# Substitutions in a minibinder against a YolD-like protein

Target, a YolD-like protein from Alkalihalobacillus: MNEHLKRGNLLWEGSRMFLPEHKEALLKQKEEEQKVPKPELDEQAFQEIGLVILDALNHTLPVRIDYWTLGNIKQAGGLVDRVNQREQQIHLETANGSLTLNFSDLINAELL

Starting minibinder, 82 residues: DEDEDEEEELEEIIRMLVRLARLMKRRLRRRGGMSPEELEEKVMRRLEPFLRYFLEQMGIEVSEEEFSELMARVFREFRRAQ

This is the structural model for those sequences.
């Protein structure tokens, strides 16, 4: 796992511009300008992500997940609800609802 | 108005933490082996990283005392919601 990617993720750093209409417009513009291909992870990085997720699941620990979706890199904090090996998905419960993520879209995982 | 905007953001964070606290409590209770008091204490301690995470996401800086007061507000709301 490459921890440098997690420390410099400007897409997730806070902004004092919390007005809904202004923030929404800025985010939409950034998404269109920053479309990226799905990052490739080596086997060791992927294994480390799996270990963090299982630890969070087994011990009910808060976790932060970085993931790729539709050309964007996003982050969600929550509790791992289950790991579905058959469907190759994790189920994350966040403050805003349930989120289902494919194993192949996971970029990083970190206990909070 | 600046104070009102920050308080609205803090209320949102508290609501999110109470939701996560309820989920966390349900899962830890299924494991068994804890008194109700022990369960609540464990939930509240594990919520602290969530509070730090949400404060960071919203760009809100707090002192140690303010952090403790926010956790106390979360606990109070968590107890009331049960």
């Amino acid at each position: 796992m490459n921890e440098h990617l997690k420390r410099g993720n400007l897409l997730w750093e806070g902004s004092r511009m919390f007005l809904p209409e202004h923030k929404e417009a800025l985010l939409k513009q950034k998404e269109e300008e920053q479309k990226v291909p799905k990052p490739e992870l080596d086997e060791q990085a992927f294994q480390e992500i799996g270990l963090v997720i299982l630890d969070a699941l087994n011990h009910t620990l808060p976790v932060r997940i970085d993931y790729w979706t539709l050309g964007n890199i996003k982050q969600a904090g929550g509790l791992v609800d289950r790991v579905n090996q058959r469907e190759q998905q994790i189920h994350l419960e966040t403050a805003n609802g349930s989120l289902t993520l494919n194993f192949s879209d996971l970029i990083n995982a970190e206990l909070l | 108005d600046e104070d009102e905007d920050e308080e609205e953001e803090l209320e949102e964070i508290i609501r999110m933490l109470v939701r996560l606290a309820r989920l966390m409590k349900r899962r830890l209770r299924r494991r068994g082996g804890m008194s109700p008091e022990e369960l609540e204490e464990k939930v509240m301690r594990r919520l602290e990283p969530f509070l730090r995470y949400f404060l960071e996401q919203m760009g809100i800086e707090v002192s140690e005392e303010e952090f403790s007061e926010l956790m106390a507000r979360v606990f109070r709301e968590f107890r009331r919601a049960q």

Binder helix 1 runs past target T60, the strand residues L79, D81 and E93, and the T94–A95 loop. Helix 2 covers target P62, G77, G78 and L112, reaching R64 and Q75. Every structure and binding outcome here is computed, and none is measured. Each mutant is made from, and compared with, the best design so far, called the incumbent.

## L20S

Does L20S damage the interface?

Result: Yes, predicted binding suffers greatly, and the starting design stays. In helix 1, L20 rests against target T94 and A95, whereas serine only grazes target L79. A small polar side chain probably cannot replace leucine's nonpolar bulk.

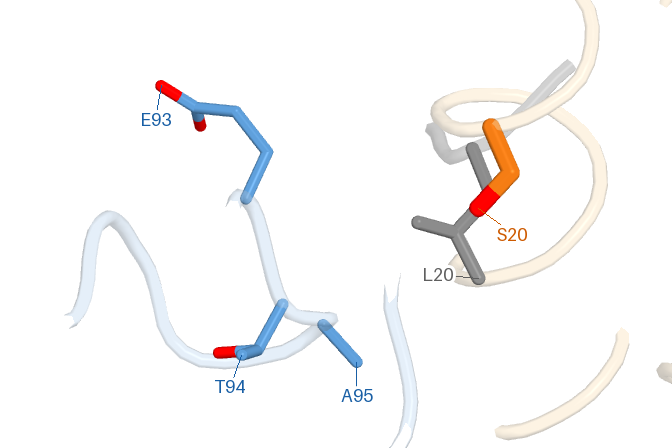
L20S beside target E93, T94 and A95, with the old side chain gray, the new one orange and target residues blue. Throughout, dashed lines are the polar contacts of just the one model drawn; the text goes by what most predictions agree on, which may be fewer bonds.

## R19Q

After R19Q, does binding go down?

Result: No, predicted binding goes up, and this mutant becomes the incumbent. R19 in helix 1 forms a salt bridge with target E93 and a hydrogen bond to the T94 backbone. The shorter, neutral glutamine merely brushes target A95, so the contacts do not explain the gain.

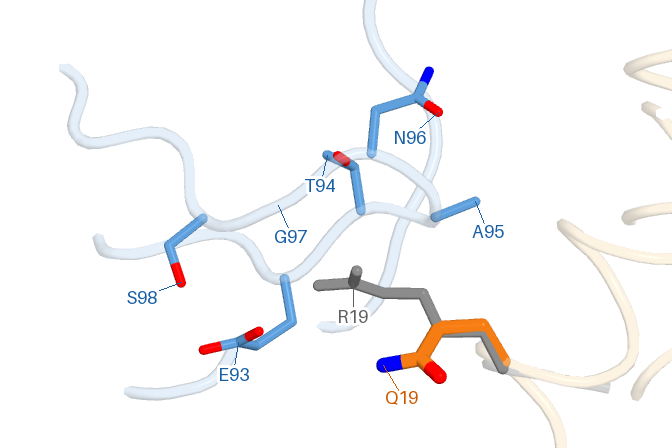
R19Q beside target E93, T94 and A95.

## L20E/R27A/R31F/F50Y

Does L20E/R27A/R31F/F50Y help, hurt or make no difference?

Result: It hurts predicted binding badly and is dropped. No reliable pose emerges. Alanine cannot keep R27's salt bridge to target D81, glutamate puts charge at L20's packing site, and tyrosine adds a hydroxyl near target P62 and G78. Phenylalanine also lacks R31's hydrogen-bonding group. Any of these could contribute.

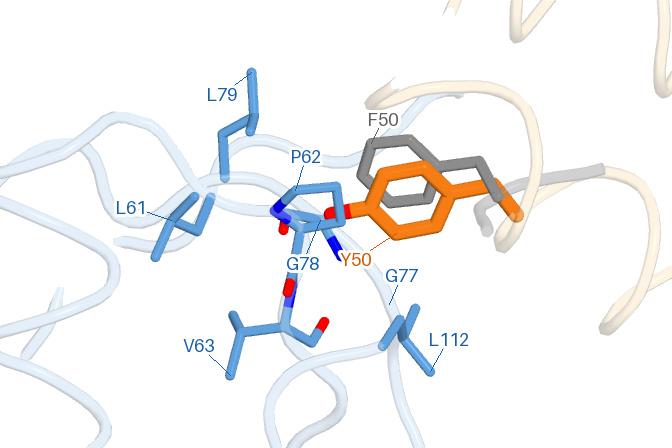
F50Y laid onto the earlier pose, near target P62, G78 and L112.

## Q19I/M24F/F50H/Y53V

Would Q19I/M24F/F50H/Y53V be a gain or a loss?

Result: A large predicted loss, so the incumbent stays. The mutant cannot be placed with confidence. In helix 2, F50 and Y53 cover target P62, G77, G78 and L112. Polar histidine and short valine may cover that patch poorly, though the helix 1 substitutions could also be responsible.

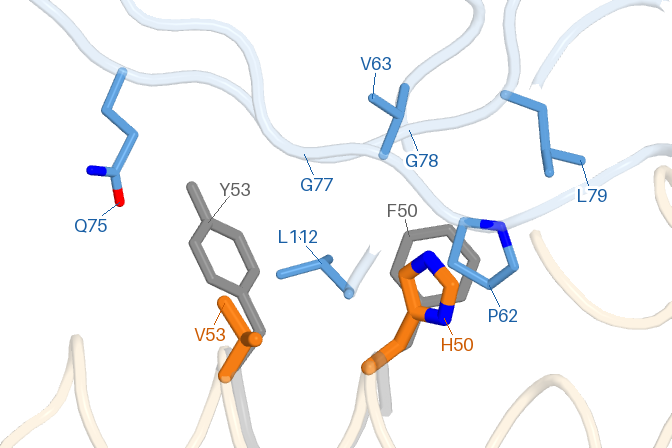
F50H/Y53V laid onto the earlier pose, near target P62, Q75 and L112.

## M16Q/M24I/Y53E/E56R

What would you expect from M16Q/M24I/Y53E/E56R?

Result: Expect stronger binding, probably, and all four substitutions carry forward. E53 trades tyrosine's hydrogen bonds to target Q75 and G77 for a salt bridge with R64, although binder R56 brings a like charge near that arginine. Q16 and I24 preserve packing against target A95 and L79, respectively. The new charge pair may help, but the pose shifts and no substitution is tested alone.

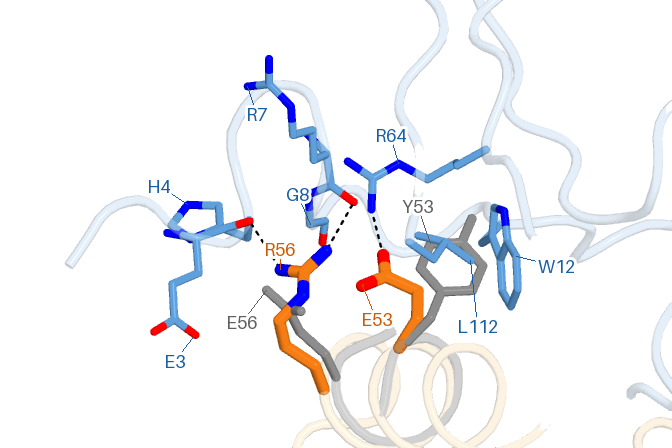
Y53E/E56R near target W12, R64 and L112, with the old binder laid onto the new pose.

## L20W/R27N/F54W/R56I

Is L20W/R27N/F54W/R56I a stronger binder?

Result: No, it is predicted to be far weaker and is discarded. Its pose is uncertain. Asparagine is uncharged and cannot replace R27's salt bridge to target D81. The tryptophans may also be too large where L20 meets target A95 and F54 meets target M17.

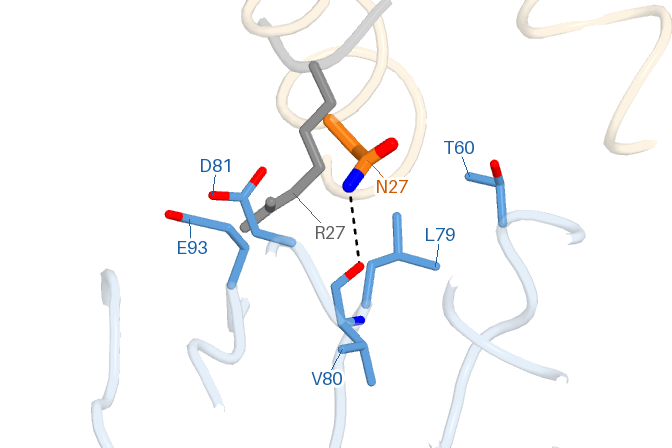
R27N beside target T60, L79 and D81.

## E12L/Q16E/R27K/F50L

Does E12L/Q16E/R27K/F50L damage the interface?

Result: No, predicted binding holds, though the incumbent stays. K27 keeps the salt bridge to target D81 and adds a hydrogen bond to its backbone. In the shifted pose, L50 still covers target P62 and G78 but leaves G77 and L112, while binder position 12 loses target F18. Gains and losses may cancel.

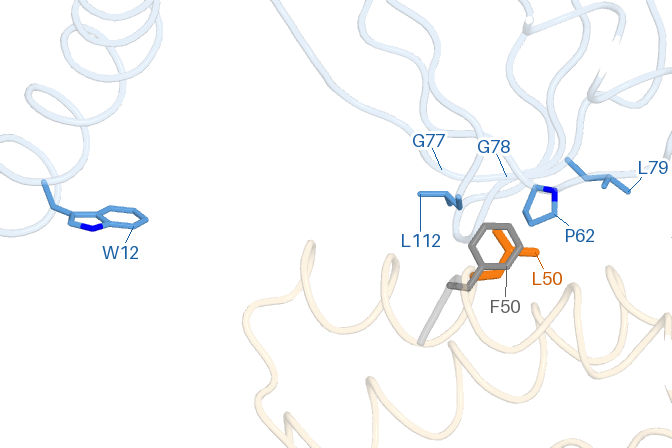
F50L beside target P62, G77, G78 and L112.

## Q19R

After Q19R, does binding go down?

Result: Yes, predicted binding falls sharply, so Q19 stays. Arginine regains its links to target E93 and T94, but the binder moves, separating its E12, L20 and L28 from target F18, A95 and T60, respectively. The salt bridge may come at the expense of packing elsewhere.

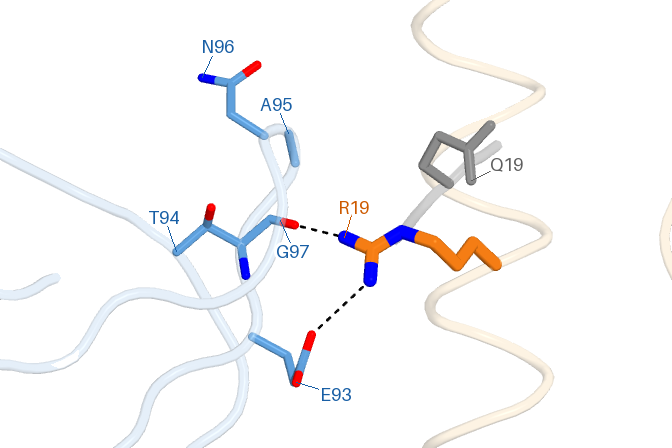
Q19R beside target E93, T94 and A95.

## E12N/Q16Y/L23M/R27E

How does E12N/Q16Y/L23M/R27E rate: helpful, harmful or neutral?

Result: Very harmful in the prediction, and it is set aside with no dependable pose. R27E reverses the charge facing target D81, making repulsion a plausible cause. The other substitutions alter residues that touch target F18, A95 and E93, and may share the blame.

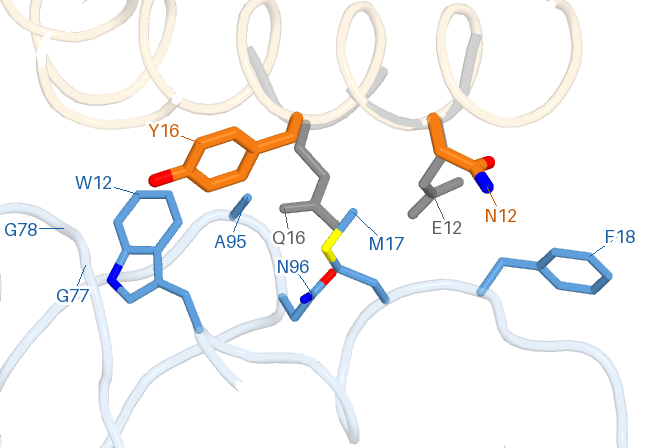
E12N/Q16Y laid onto the earlier pose, near target F18 and A95.

## R27K/P49I/F50L/I60L

Would R27K/P49I/F50L/I60L be a gain or a loss?

Result: A predicted gain, giving a new incumbent. K27 engages both the side chain and backbone of target D81. I49 keeps proline's contacts with target P62 and L112 and may suit helix 2 better. L50 covers target P62 and G78, while L60, in a binder loop, makes no lasting contact. The pose shifts, moving L20 onto target L79 and E93. R27K/F50L also appears in an earlier neutral mutant, so the credit remains with the whole set.

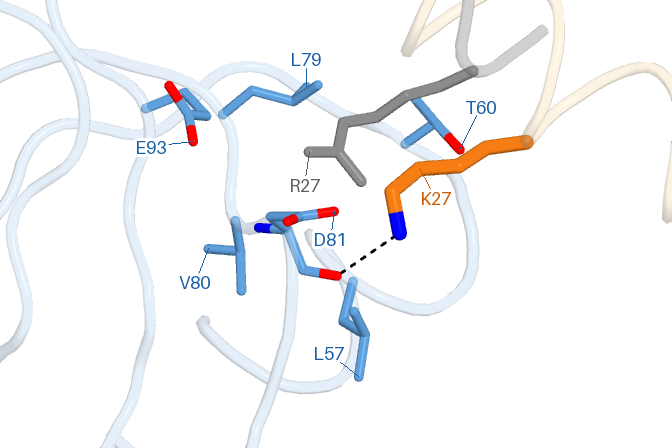
R27K beside target T60, L79 and D81.

## Q16W/L20A/L23N/Q57K

What would you expect from Q16W/L20A/L23N/Q57K?

Result: Expect weaker binding, so the incumbent stays. W16 still reaches target T94 and A95, and K57 bonds to the target Q75 backbone. However, A20 scarcely reaches target L79, and N23 loses leucine's packing on target L79 and D81. Thinner nonpolar cover over this strand is a likely cost.

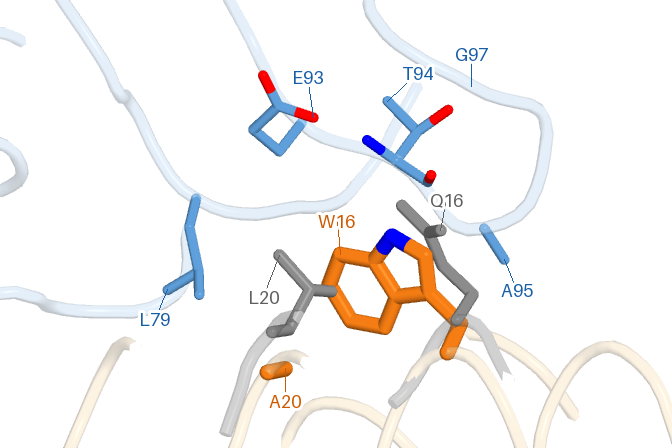
Q16W/L20A beside target L79, E93, T94 and A95.

## Q19R on the current incumbent

Is Q19R a stronger binder in this background?

Result: No, it is predicted to bind about as well, and Q19 stays. Unlike glutamine, arginine bonds to target E93 and T94. As the pose shifts, L20 leaves target L79 but finds T94 and A95. That replacement packing may explain why Q19R is tolerated here.

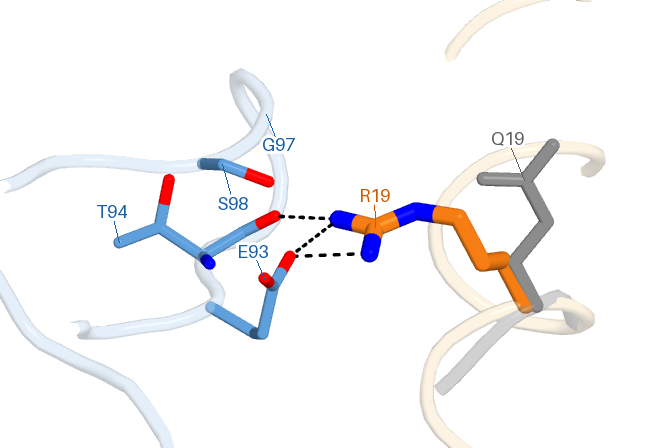
Q19R near target E93 and T94, with the old binder laid onto the new pose.

## R31T

Does R31T damage the interface?

Result: No, binding is predicted to hold, and the incumbent is unchanged. R31 in helix 1 donates a hydrogen bond to the target N58 backbone, while threonine makes no consistent contact. That bond appears dispensable.

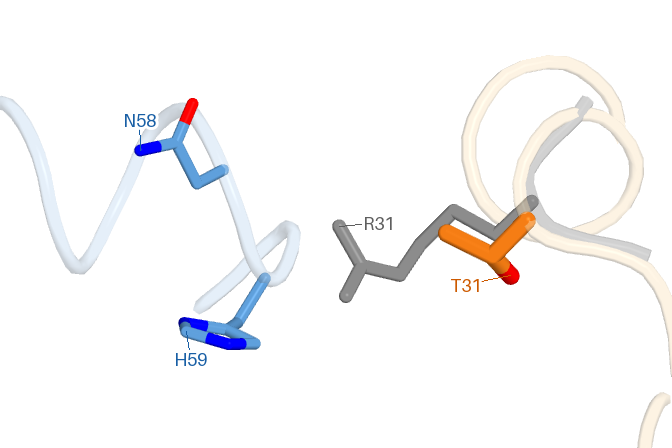
R31T beside target N58 and H59.

## R46I

After R46I, does binding go down?

Result: No, predicted binding stays level, and R46 is retained. Isoleucine in helix 2 loses arginine's hydrogen bonds to the backbone of target H59 and T60 but still rests on P62, which may be enough.

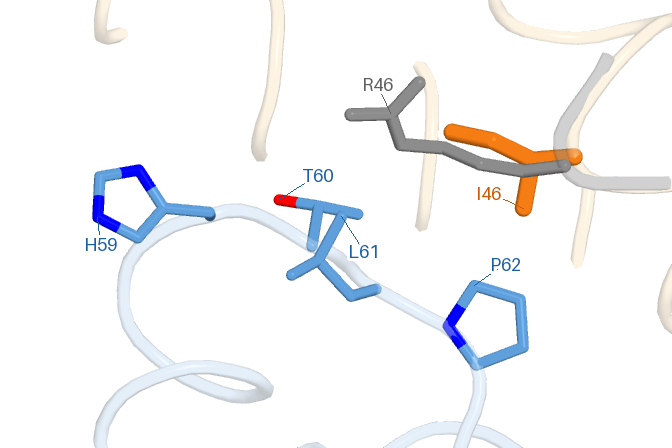
R46I beside target H59, T60 and P62.

## R46M

Does R46M help, hurt or make no difference?

Result: It hurts predicted binding and is dropped. Methionine lies against target T60 and P62. It loses the same hydrogen bonds as isoleucine, so their loss alone cannot explain the decline. The accompanying shift in pose, which breaks Q16's bond to target T94, may matter.

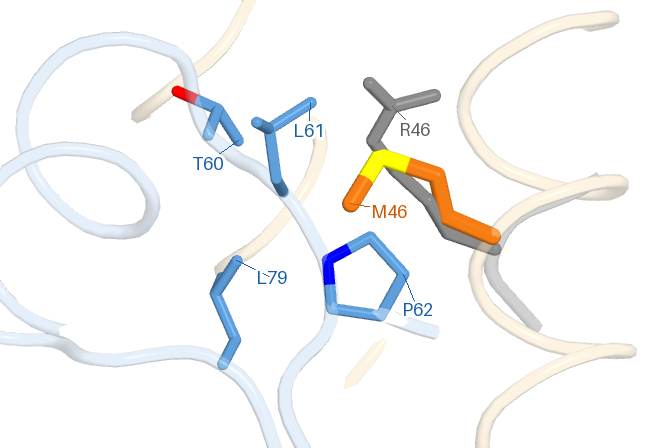
R46M near target T60, L61 and P62, with the old binder laid onto the new pose.

## K27V/R46Q/I49V/F54L

Would K27V/R46Q/I49V/F54L be a gain or a loss?

Result: A large predicted loss, leaving the incumbent in place. No trustworthy pose is found. V27 cannot form a salt bridge with target D81, and the smaller V49 and L54 may loosen packing at target L112 and A95. Their effects cannot be separated from each other or from R46Q.

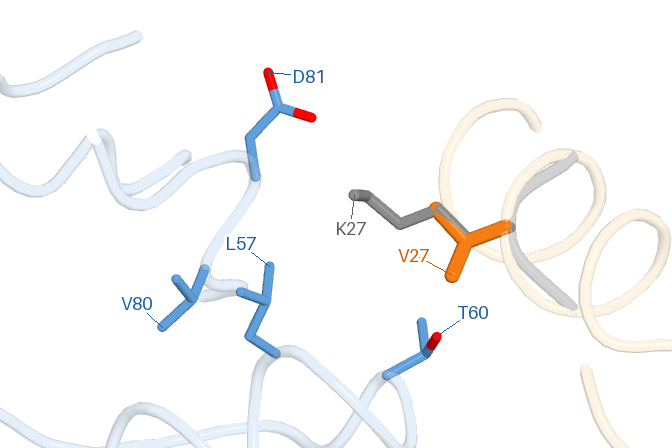
K27V laid onto the earlier pose, near target T60 and D81.

## L28M/R46M/R56K/Q57L

What would you expect from L28M/R46M/R56K/Q57L?

Result: Expect weaker binding, and none of these substitutions carries forward. M28 still touches target T60, but K56 and L57 give up hydrogen bonds to target Q75. R46M is unfavorable alone and may account for the decline, as the pose again shifts and Q16 loses its bond to target T94.

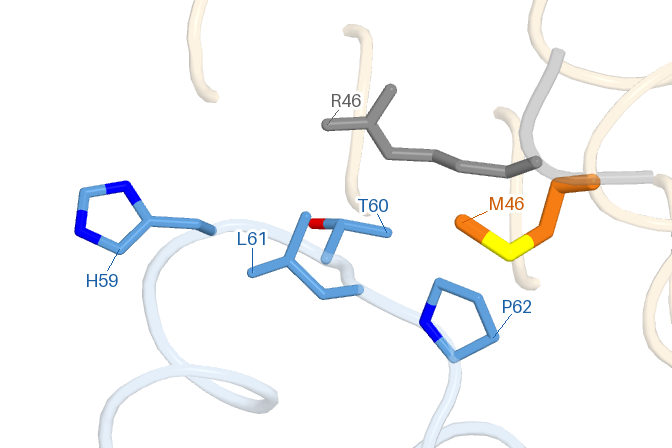
R46M beside target H59, T60, L61 and P62.

## The final design

The best design carries M16Q/R19Q/M24I/R27K/P49I/F50L/Y53E/E56R/I60L. It is predicted to bind far better than the start, with a confidently modelled interface.

Final sequence: DEDEDEEEELEEIIRQLVQLARLIKRKLRRRGGMSPEELEEKVMRRLEILLREFLRQMGLEVSEEEFSELMARVFREFRRAQ

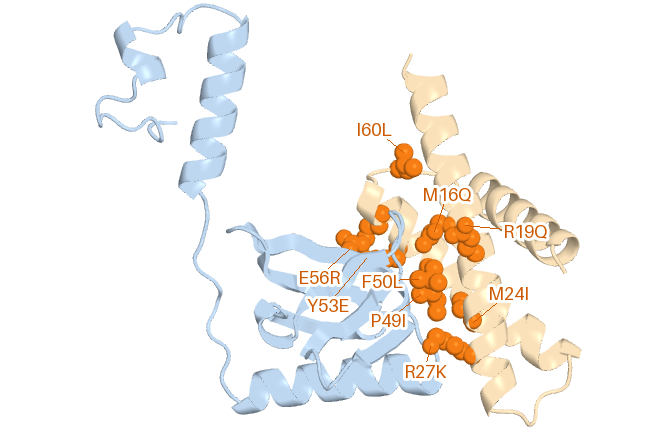
The final complex, with the target pale blue, the binder pale orange and side chains that differ from the start as orange spheres.

## What this target wants

On helix 1, the predictions favor lysine or arginine at position 27, facing target D81. Every mutant lacking that charge fares far worse, although each carries other substitutions. They also favor medium-sized nonpolar residues at binder positions 20, 23, 24 and 28, covering target L79 and T60. The clearest evidence is for L20.

On helix 2, the favored design places aliphatic residues at 49 and 50 over target P62, glutamate at 53 beside target R64, phenylalanine at 54 against target T94 and A95, and hydrogen-bonding side chains at 56 and 57 near target Q75.

The predictions argue against a small side chain at binder position 20 and against methionine at 46, while tolerating T31 and I46. Arginine at 19 never outperforms glutamine despite its salt bridge, so judge each new contact together with what happens across the rest of the interface.